A glutamine on one of the target's strands sits at the heart of this binding site, where a nanobody reaches it with both backbone hydrogen bonds and side chains. The target is a DUF6636 domain-containing protein from Bradyrhizobium, possibly just one domain of it. Nothing here is measured in a lab: structures and binding effects alike are computational predictions.

Target sequence: MVCQFYTDNGQGVLRCDIMNMETRPRRPADCDLDYGHAFEMSAKGNAERICTGDTVMDPSLPVLAYGEVWRRAGFTCRSEQAGLTCFNAMQHGFSLARGKQELF

Starting nanobody: QVQLQESGGGLVQAGGSLRLSCAASGSTSNIRVSGWYRQAPGKEREFVATILSSGIIFYADSVKGRFTISRDNAKNTVYLQMNSLKPEDTAVYYCAVVVATDSTGDNNQNYWGQGTQVTVSS

Backbone model:
């Protein structure tokens, strides 16, 4: 899994891609790009699985060892053996594993 | 709609302990995340601890090893056991939850309690 942190109009944004999923979600009718691999949230907003044809090209997060925590701009991520969990200052976020991707 | 009520705050000497409780009422069946935040006078609100419905737990570095978050699903209550308290732990402590509104998970709702004061004297 790879993640990129960037600023959009003065707001921090975290985007993470998971390419190795056991089950892909059904593409929504209003998405004419790739859907399933990309997850995004702003520093205070809901996390979303987004409709996009690209992937993270310039990851901002280092490779995290299991149990290692990354924090920036109100985001917190921790790598676990099963996957990656990230959340923002409002407790919204995602847990990404091969077997399940969950938004909260 | 979810309502949150914190309790258990108060005045305690440094080195002491307190247990905070956060009772949730209303539409509580879809709570995905429960957590504690705190705000000291003149400072921004900061993360303390969170527990996901999956059982995953996070702590702020400043409280790891001293504070324990736990959950009683039968009572819809989240706890924060605070041990080895220090004066810098003085703050208003807020309970917060995230509730799923549908199966997609991209429109979850965040709810906050009114806060409970914790004061740690030296």
């Amino acid at each position: 899994m790879v993640c990129q942190f960037y600023t959009d109009n003065g707001q921090g944004v975290l985007r993470c891609d998971i390419m190795n999923m056991e089950t892909r979600p059904r593409r929504p009718a209003d998405c004419d790009l790739d859907y399933g691999h990309a997850f995004e949230m702003s520093a205070k907003g809901n996390a979303e699985r987004i409709c996009t044809g690209d992937t993270v090209m310039d990851p901002s997060l280092p490779v995290l060892a299991y149990g290692e925590v990354w924090r920036r701009a109100g985001f917190t991520c921790r790598s676990e053996q099963a996957g990656l969990t990230c959340f923002n200052a409002m407790q919204h976020g995602f847990s990404l594993a091969r077997g399940k991707q969950e938004l909260f | 709609q979810v309502q949150l009520q914190e309790s258990g705050g108060g005045l305690v000497q440094a080195g002491g302990s307190l247990r905070l409780s956060c009772a949730a009422s209303g539409s509580t069946s879809n709570i995905r995340v429960s957590g504690w935040y705190r705000q000291a006078p003149g400072k921004e609100r900061e993360f303390v601890a969170t527990i996901l419905s999956s059982g995953i737990i996070f702590y702020a570095d400043s409280v790891k090893g001293r504070f324990t978050i736990s959950r009683d699903n039968a009572k819809n209550t989240v706890y924060l056991q605070m041990n080895s308290l220090k004066p810098e732990d003085t703050a208003v402590y807020y309970c917060a939850v995230v509730v799923a509104t549908d199966s997609t998970g991209d429109n979850n709702q965040n709810y906050w309690g009114q806060g409970t004061q914790v004061t740690v004297s030296s």

Numbering runs sequentially along each chain, with no antibody scheme. That glutamine is the target's Gln91. Every substitution is in the nanobody, and each variant is built on, and compared with, the best design so far.

What does Ile56 to Trp do? This CDR2 residue only grazes the target's Arg78, Thr85 and Ser95. Result: the calculation strongly disfavors it, and no reliable complex emerges. Light contact need not mean spare room, and the indole is probably too bulky.

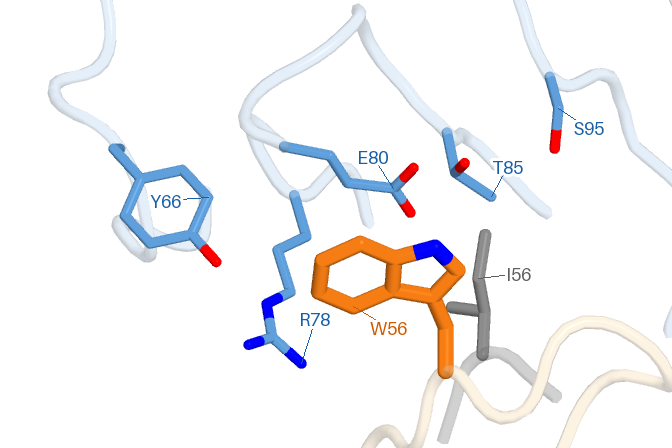
Ile56 to Trp near the target's Arg78, Thr85 and Ser95, with the old side chain gray, the new one orange and target residues blue. Here and below, any dashes link polar atoms that lie close in one sampled model; some don't hold up in repeat predictions, and the text doesn't count them.

How about Asn108 to His, in CDR3? The asparagine rests against the target's Phe104 and makes a backbone hydrogen bond to its Asn46. Result: this is predicted to be highly deleterious. The binding mode becomes uncertain, perhaps because a rigid ring fits poorly where the small amide sat.

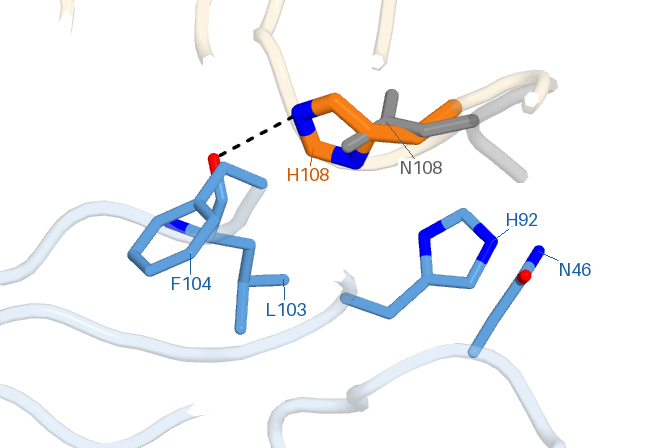
Asn108 to His, with the target's Asn46, His92, Leu103 and Phe104.

What happens with Tyr59 to Ser? This CDR2 position has a backbone hydrogen bond to the target's Arg71. Result: the substitution is expected to hurt. The bond survives, so the contacts don't explain the loss; the ring may support the nanobody's own structure.

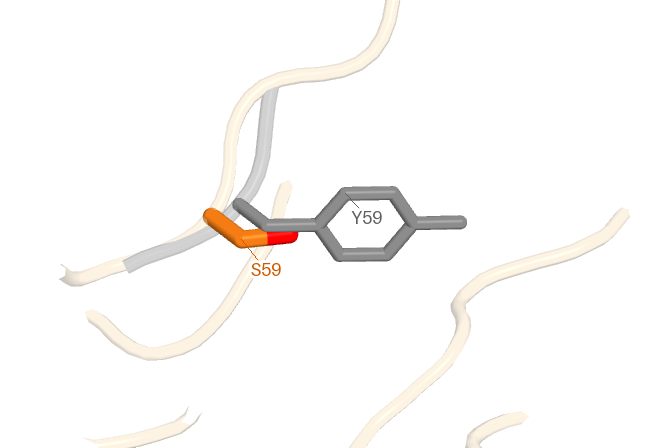
Tyr59 to Ser, with no target residue close enough to draw.

How does Asn110 to Arg fare? This CDR3 asparagine hydrogen-bonds to the backbone of the target's Met90. Result: predicted binding suffers badly, and the nanobody has no dependable placement. A long, charged side chain probably cannot fit where a short, neutral one approaches the target's backbone.

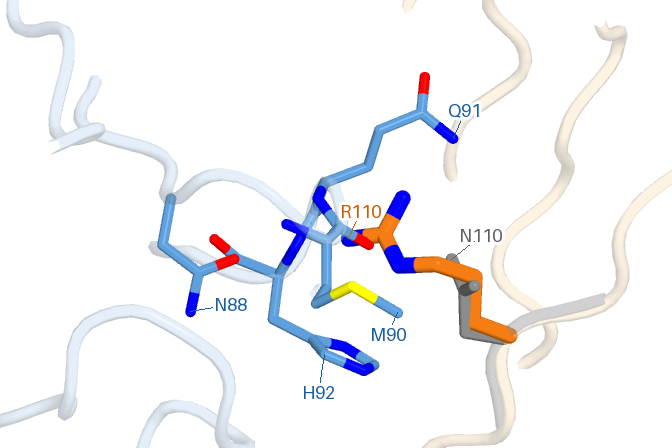
Asn110 to Arg, laid onto the earlier design's pose, near the target's Met90, Gln91 and His92.

What about Arg32 to Tyr, in CDR1? The arginine forms a salt bridge with the target's Glu102. Result: it is heavily disfavored by the calculation, which finds no convincing complex. Tyrosine has no positive charge to offer the glutamate, a likely cause.

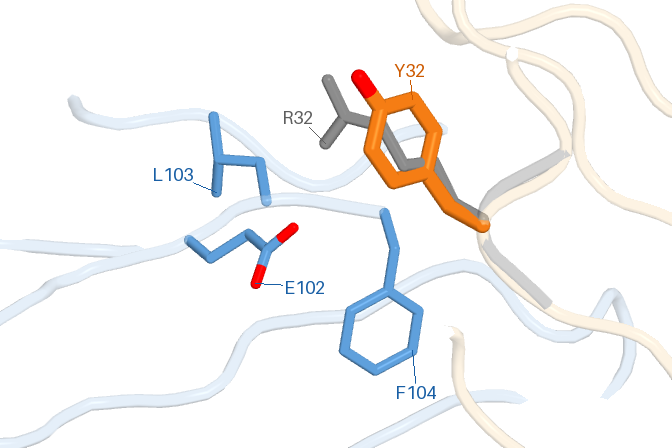
Arg32 to Tyr, laid onto the earlier design's pose, beside the target's Glu102, Leu103 and Phe104.

What comes of Gly35 to Asn? The backbone of this CDR1 glycine hydrogen-bonds to the target's Gln91. Result: the change is expected to hurt greatly, leaving the docking unresolved. An added side chain may take up space that the target's glutamine needs.

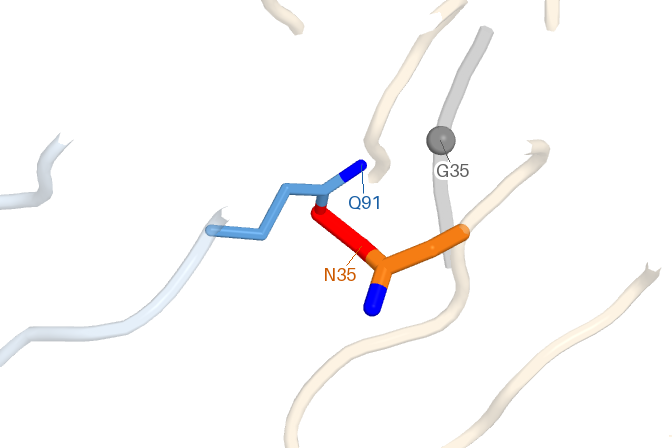
Gly35 to Asn, next to the target's Gln91.

Does Phe58 to Tyr change things? The CDR2 ring lies against the target's Thr76, Arg78, Thr85 and Phe87. Result: it is predicted to be severely deleterious, with no trustworthy arrangement of the two chains. The extra hydroxyl may be hard to accommodate in this closely packed patch.

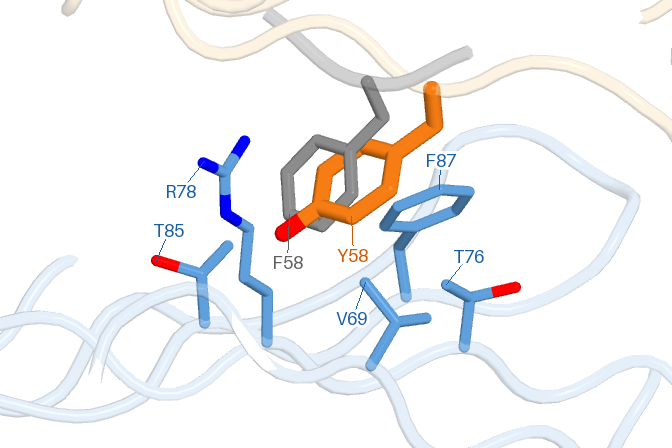
Phe58 to Tyr among the target's Thr76, Arg78, Thr85 and Phe87.

What is the effect of Gln109 to Glu? This CDR3 glutamine just brushes the target's His92. Result: the calculation favors it, and it becomes the best design so far. The glutamate makes equally little contact, but the nanobody's Arg32 now packs against the target's Phe104, and its Asp106 moves from the target's Glu48 to Leu103. The benefit may be indirect, through a loop shift that separates two acidic residues.

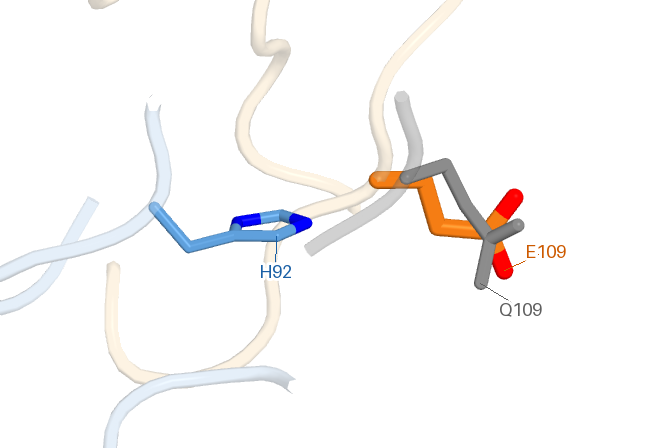
Gln109 to Glu, beside the target's His92.

With Glu109 in place, what does Phe58 to Glu do? The ring covers the target's Thr76, Arg78, Thr85 and Phe87. Result: this is strongly disfavored by the calculation, and no credible complex forms. Although the target's Arg78 offers a possible charge partner, nonpolar packing seems to matter more.

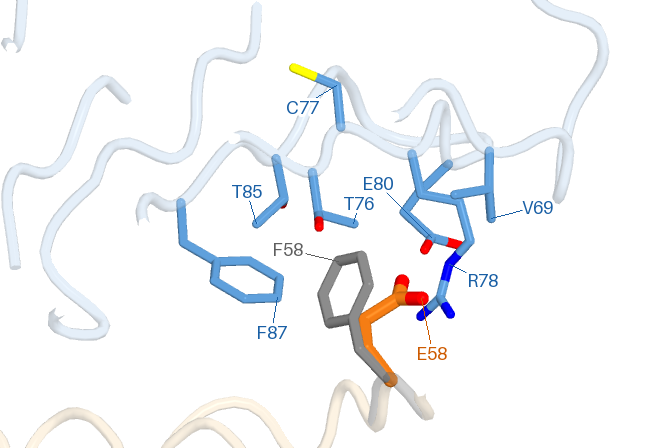
Phe58 to Glu, laid onto the earlier design's pose, among the target's Thr76, Arg78, Thr85 and Phe87.

And Gly105 to Tyr? This CDR3 glycine hardly meets the target's Leu103. Result: it is predicted to be neutral, so glycine stays. The tyrosine is just as loosely associated with that leucine, suggesting that its ring finds nothing useful to pack against.

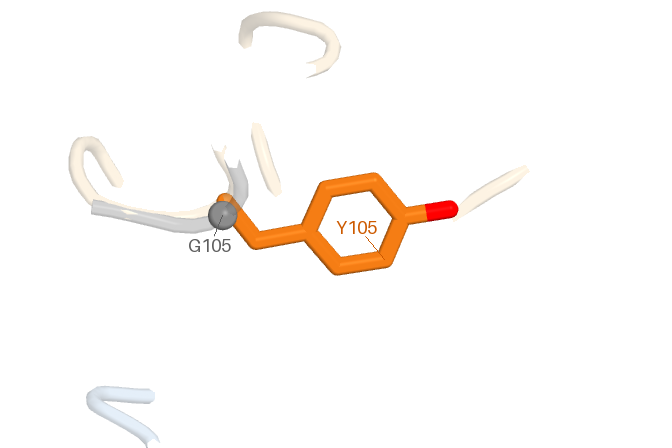
Gly105 to Tyr, with no target residue near enough to show.

Where does Val33 to Ala lead? The CDR1 valine sits against the target's Gln91 and Phe104. Result: it is predicted to be beneficial and joins Glu109 in the best design so far. Alanine keeps only the Gln91 contact. The nanobody's Thr50 now packs against Gln91 too, while its Tyr37 loses a hydrogen bond to the backbone of the target's Ala89. A smaller side chain may let the surfaces settle more comfortably around the glutamine.

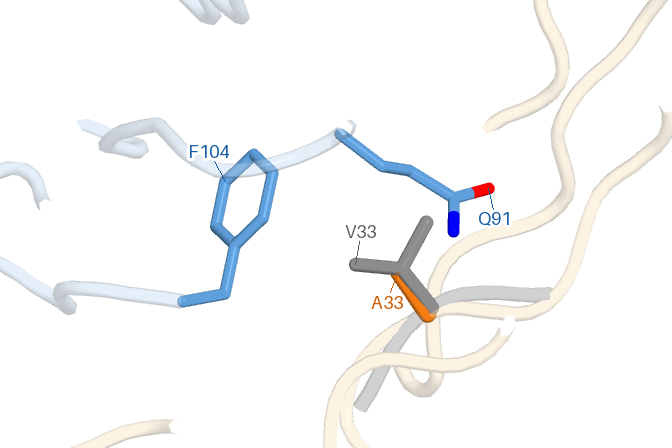
Val33 to Ala, with the target's Gln91 and Phe104.

How does Gly35 to Glu turn out? The glycine's link to the target is its backbone hydrogen bond to Gln91. Result: the calculation disfavors it sharply and cannot place the nanobody with confidence. Together with the asparagine variant, this suggests there is little room for a side chain, charged or neutral.

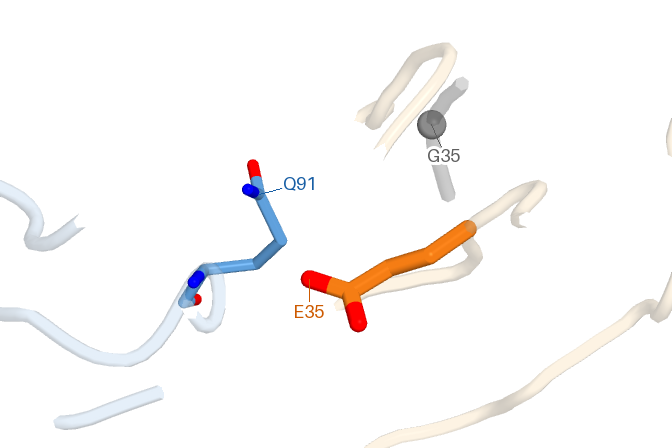
Gly35 to Glu, facing the target's Gln91.

What follows from Asn108 to Ile? The asparagine contacts the target's Phe104 and, through a backbone hydrogen bond, its Asn46. Result: the substitution is expected to hurt. Isoleucine keeps both interactions and adds the target's Leu103. The nanobody's Arg32 and Asn110 gain packing on the target's Glu102 and His92 respectively, but its Thr50 loses touch with the target's Phe87. The added hydrophobic contact may come at the cost of fit elsewhere.

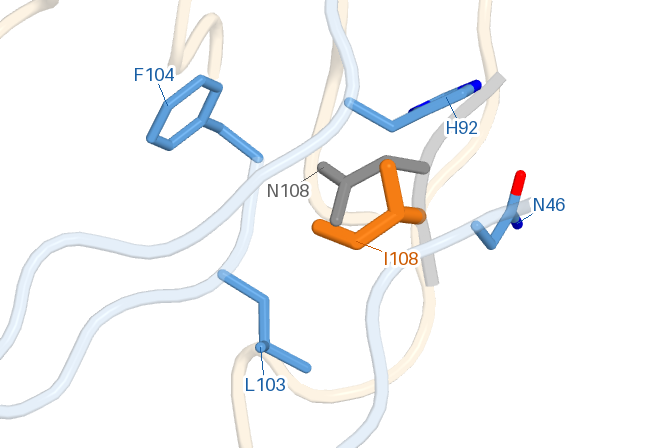
Asn108 to Ile, near the target's Asn46, Leu103 and Phe104.

What about Asn108 to Phe, at that same spot beside the target's Asn46 and Phe104? Result: it is predicted to be very deleterious. The ring retains those contacts and reaches the target's Leu103, which the nanobody's Asp106 no longer touches. With histidine, isoleucine and phenylalanine all faring worse, the loop appears to prefer a compact polar residue and to tolerate rings least.

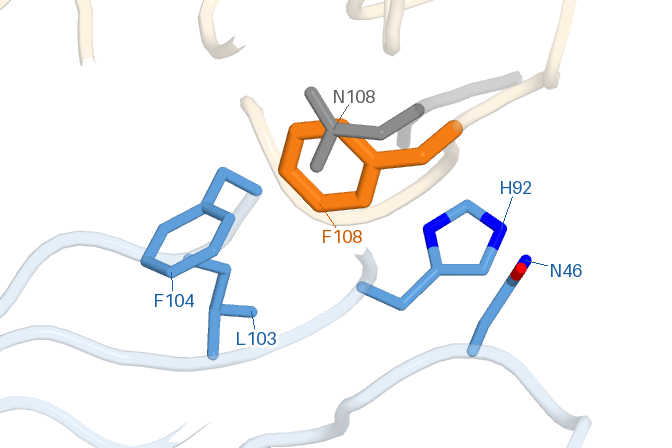
Asn108 to Phe, with the target's Asn46, Leu103 and Phe104.

How does Ala33 to Gln compare? The alanine's methyl group rests on the target's Gln91. Result: this is expected to hurt a great deal, and the complex is no longer reliably modelled. Alanine beats both valine and glutamine, which points to limited space.

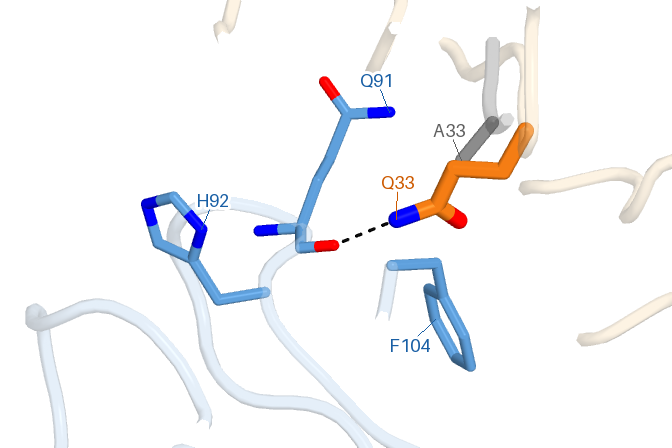
Ala33 to Gln, near the target's Gln91, His92 and Phe104.

What does Thr50 to Asn bring? This CDR2 threonine packs against the target's Phe87 and Gln91, and hydrogen-bonds to the latter. Result: it is expected to help, and is carried forward with Ala33 and Glu109. Asparagine keeps the Phe87 contact and the hydrogen bond, though neither it nor the nanobody's Tyr37 now packs against Gln91. The amide may offer better bonding geometry, but the contacts alone don't account for the gain.

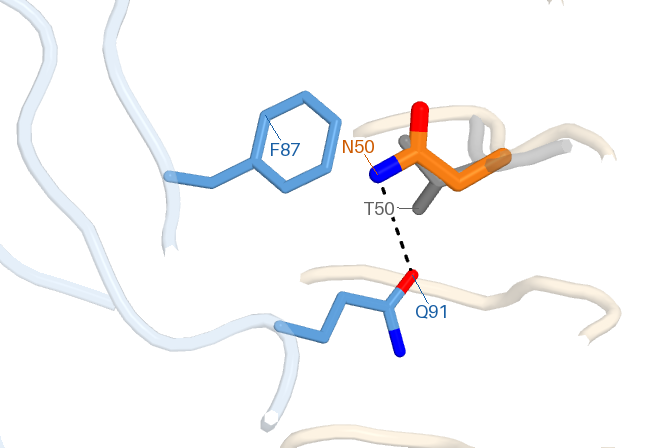
Thr50 to Asn, with the target's Phe87 and Gln91.

What happens with Asn110 to Lys? In the best design so far, this asparagine lies against the target's His92. Result: it is strongly disfavored by the calculation, with no well-defined binding mode. Lysine echoes arginine, suggesting that long, positive side chains do not suit this position.

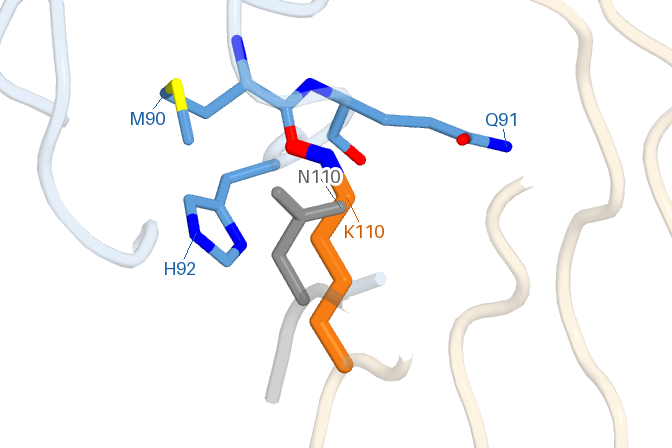
Asn110 to Lys, beside the target's Met90, Gln91 and His92.

How does Phe58 to Tyr behave alongside Ala33, Asn50 and Glu109? The phenylalanine still contacts the target's Thr76, Arg78, Thr85 and Phe87. Result: it is again predicted to be highly deleterious. This time a complex is modelled, in which tyrosine loses Thr76 and keeps the rest. Like the glutamate variant, this suggests the patch prefers a wholly nonpolar side chain.

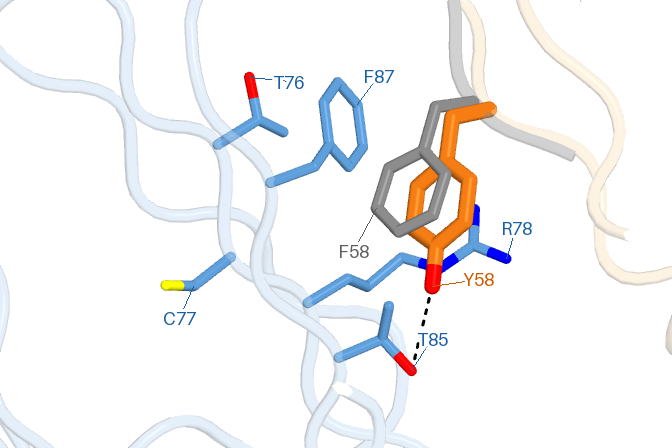
Phe58 to Tyr, with the target's Thr76, Arg78, Thr85 and Phe87.

The best design overall combines Val33 to Ala, Thr50 to Asn and Gln109 to Glu. The calculation favors it by a wide margin over the starting nanobody, and its interface is modelled with confidence.

Final nanobody: QVQLQESGGGLVQAGGSLRLSCAASGSTSNIRASGWYRQAPGKEREFVANILSSGIIFYADSVKGRFTISRDNAKNTVYLQMNSLKPEDTAVYYCAVVVATDSTGDNNENYWGQGTQVTVSS

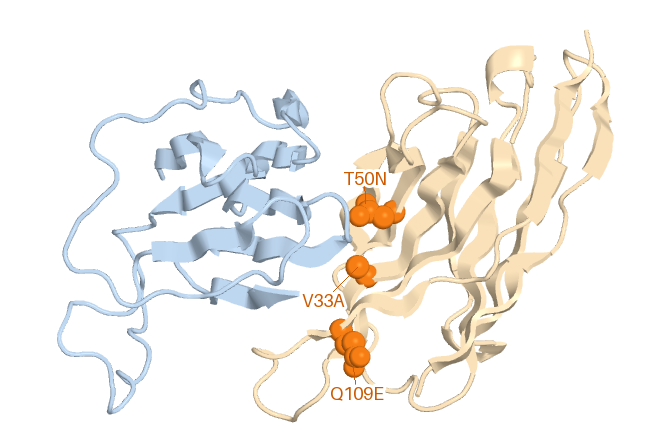
The final complex, with the target pale blue, the nanobody pale orange and side chains that differ from the start as orange spheres.

So what does this target want? Around its Gln91, the predictions favor a binder that leaves room and supplies hydrogen bonds: Gly35, a small Ala33 and the amide of Asn50. They favor the nonpolar ring of Phe58 over the target's Thr76, Arg78, Thr85 and Phe87, and the positive charge of Arg32 opposite its Glu102. In CDR3, they prefer short, neutral amides at 108 and 110 and an acid at 109, while 105 seems indifferent to tyrosine.

The modelled interface also pairs the nanobody's Asp61 with the target's Arg71, Phe47 with its Phe87, Leu52 with its Phe104 and Trp112 with its Met90, though no variant tests these. The predictions argue against extra bulk at binder positions 33, 35, 56 and 108, polar groups at 58, long positive side chains at 110, and shrinking Tyr59 to serine.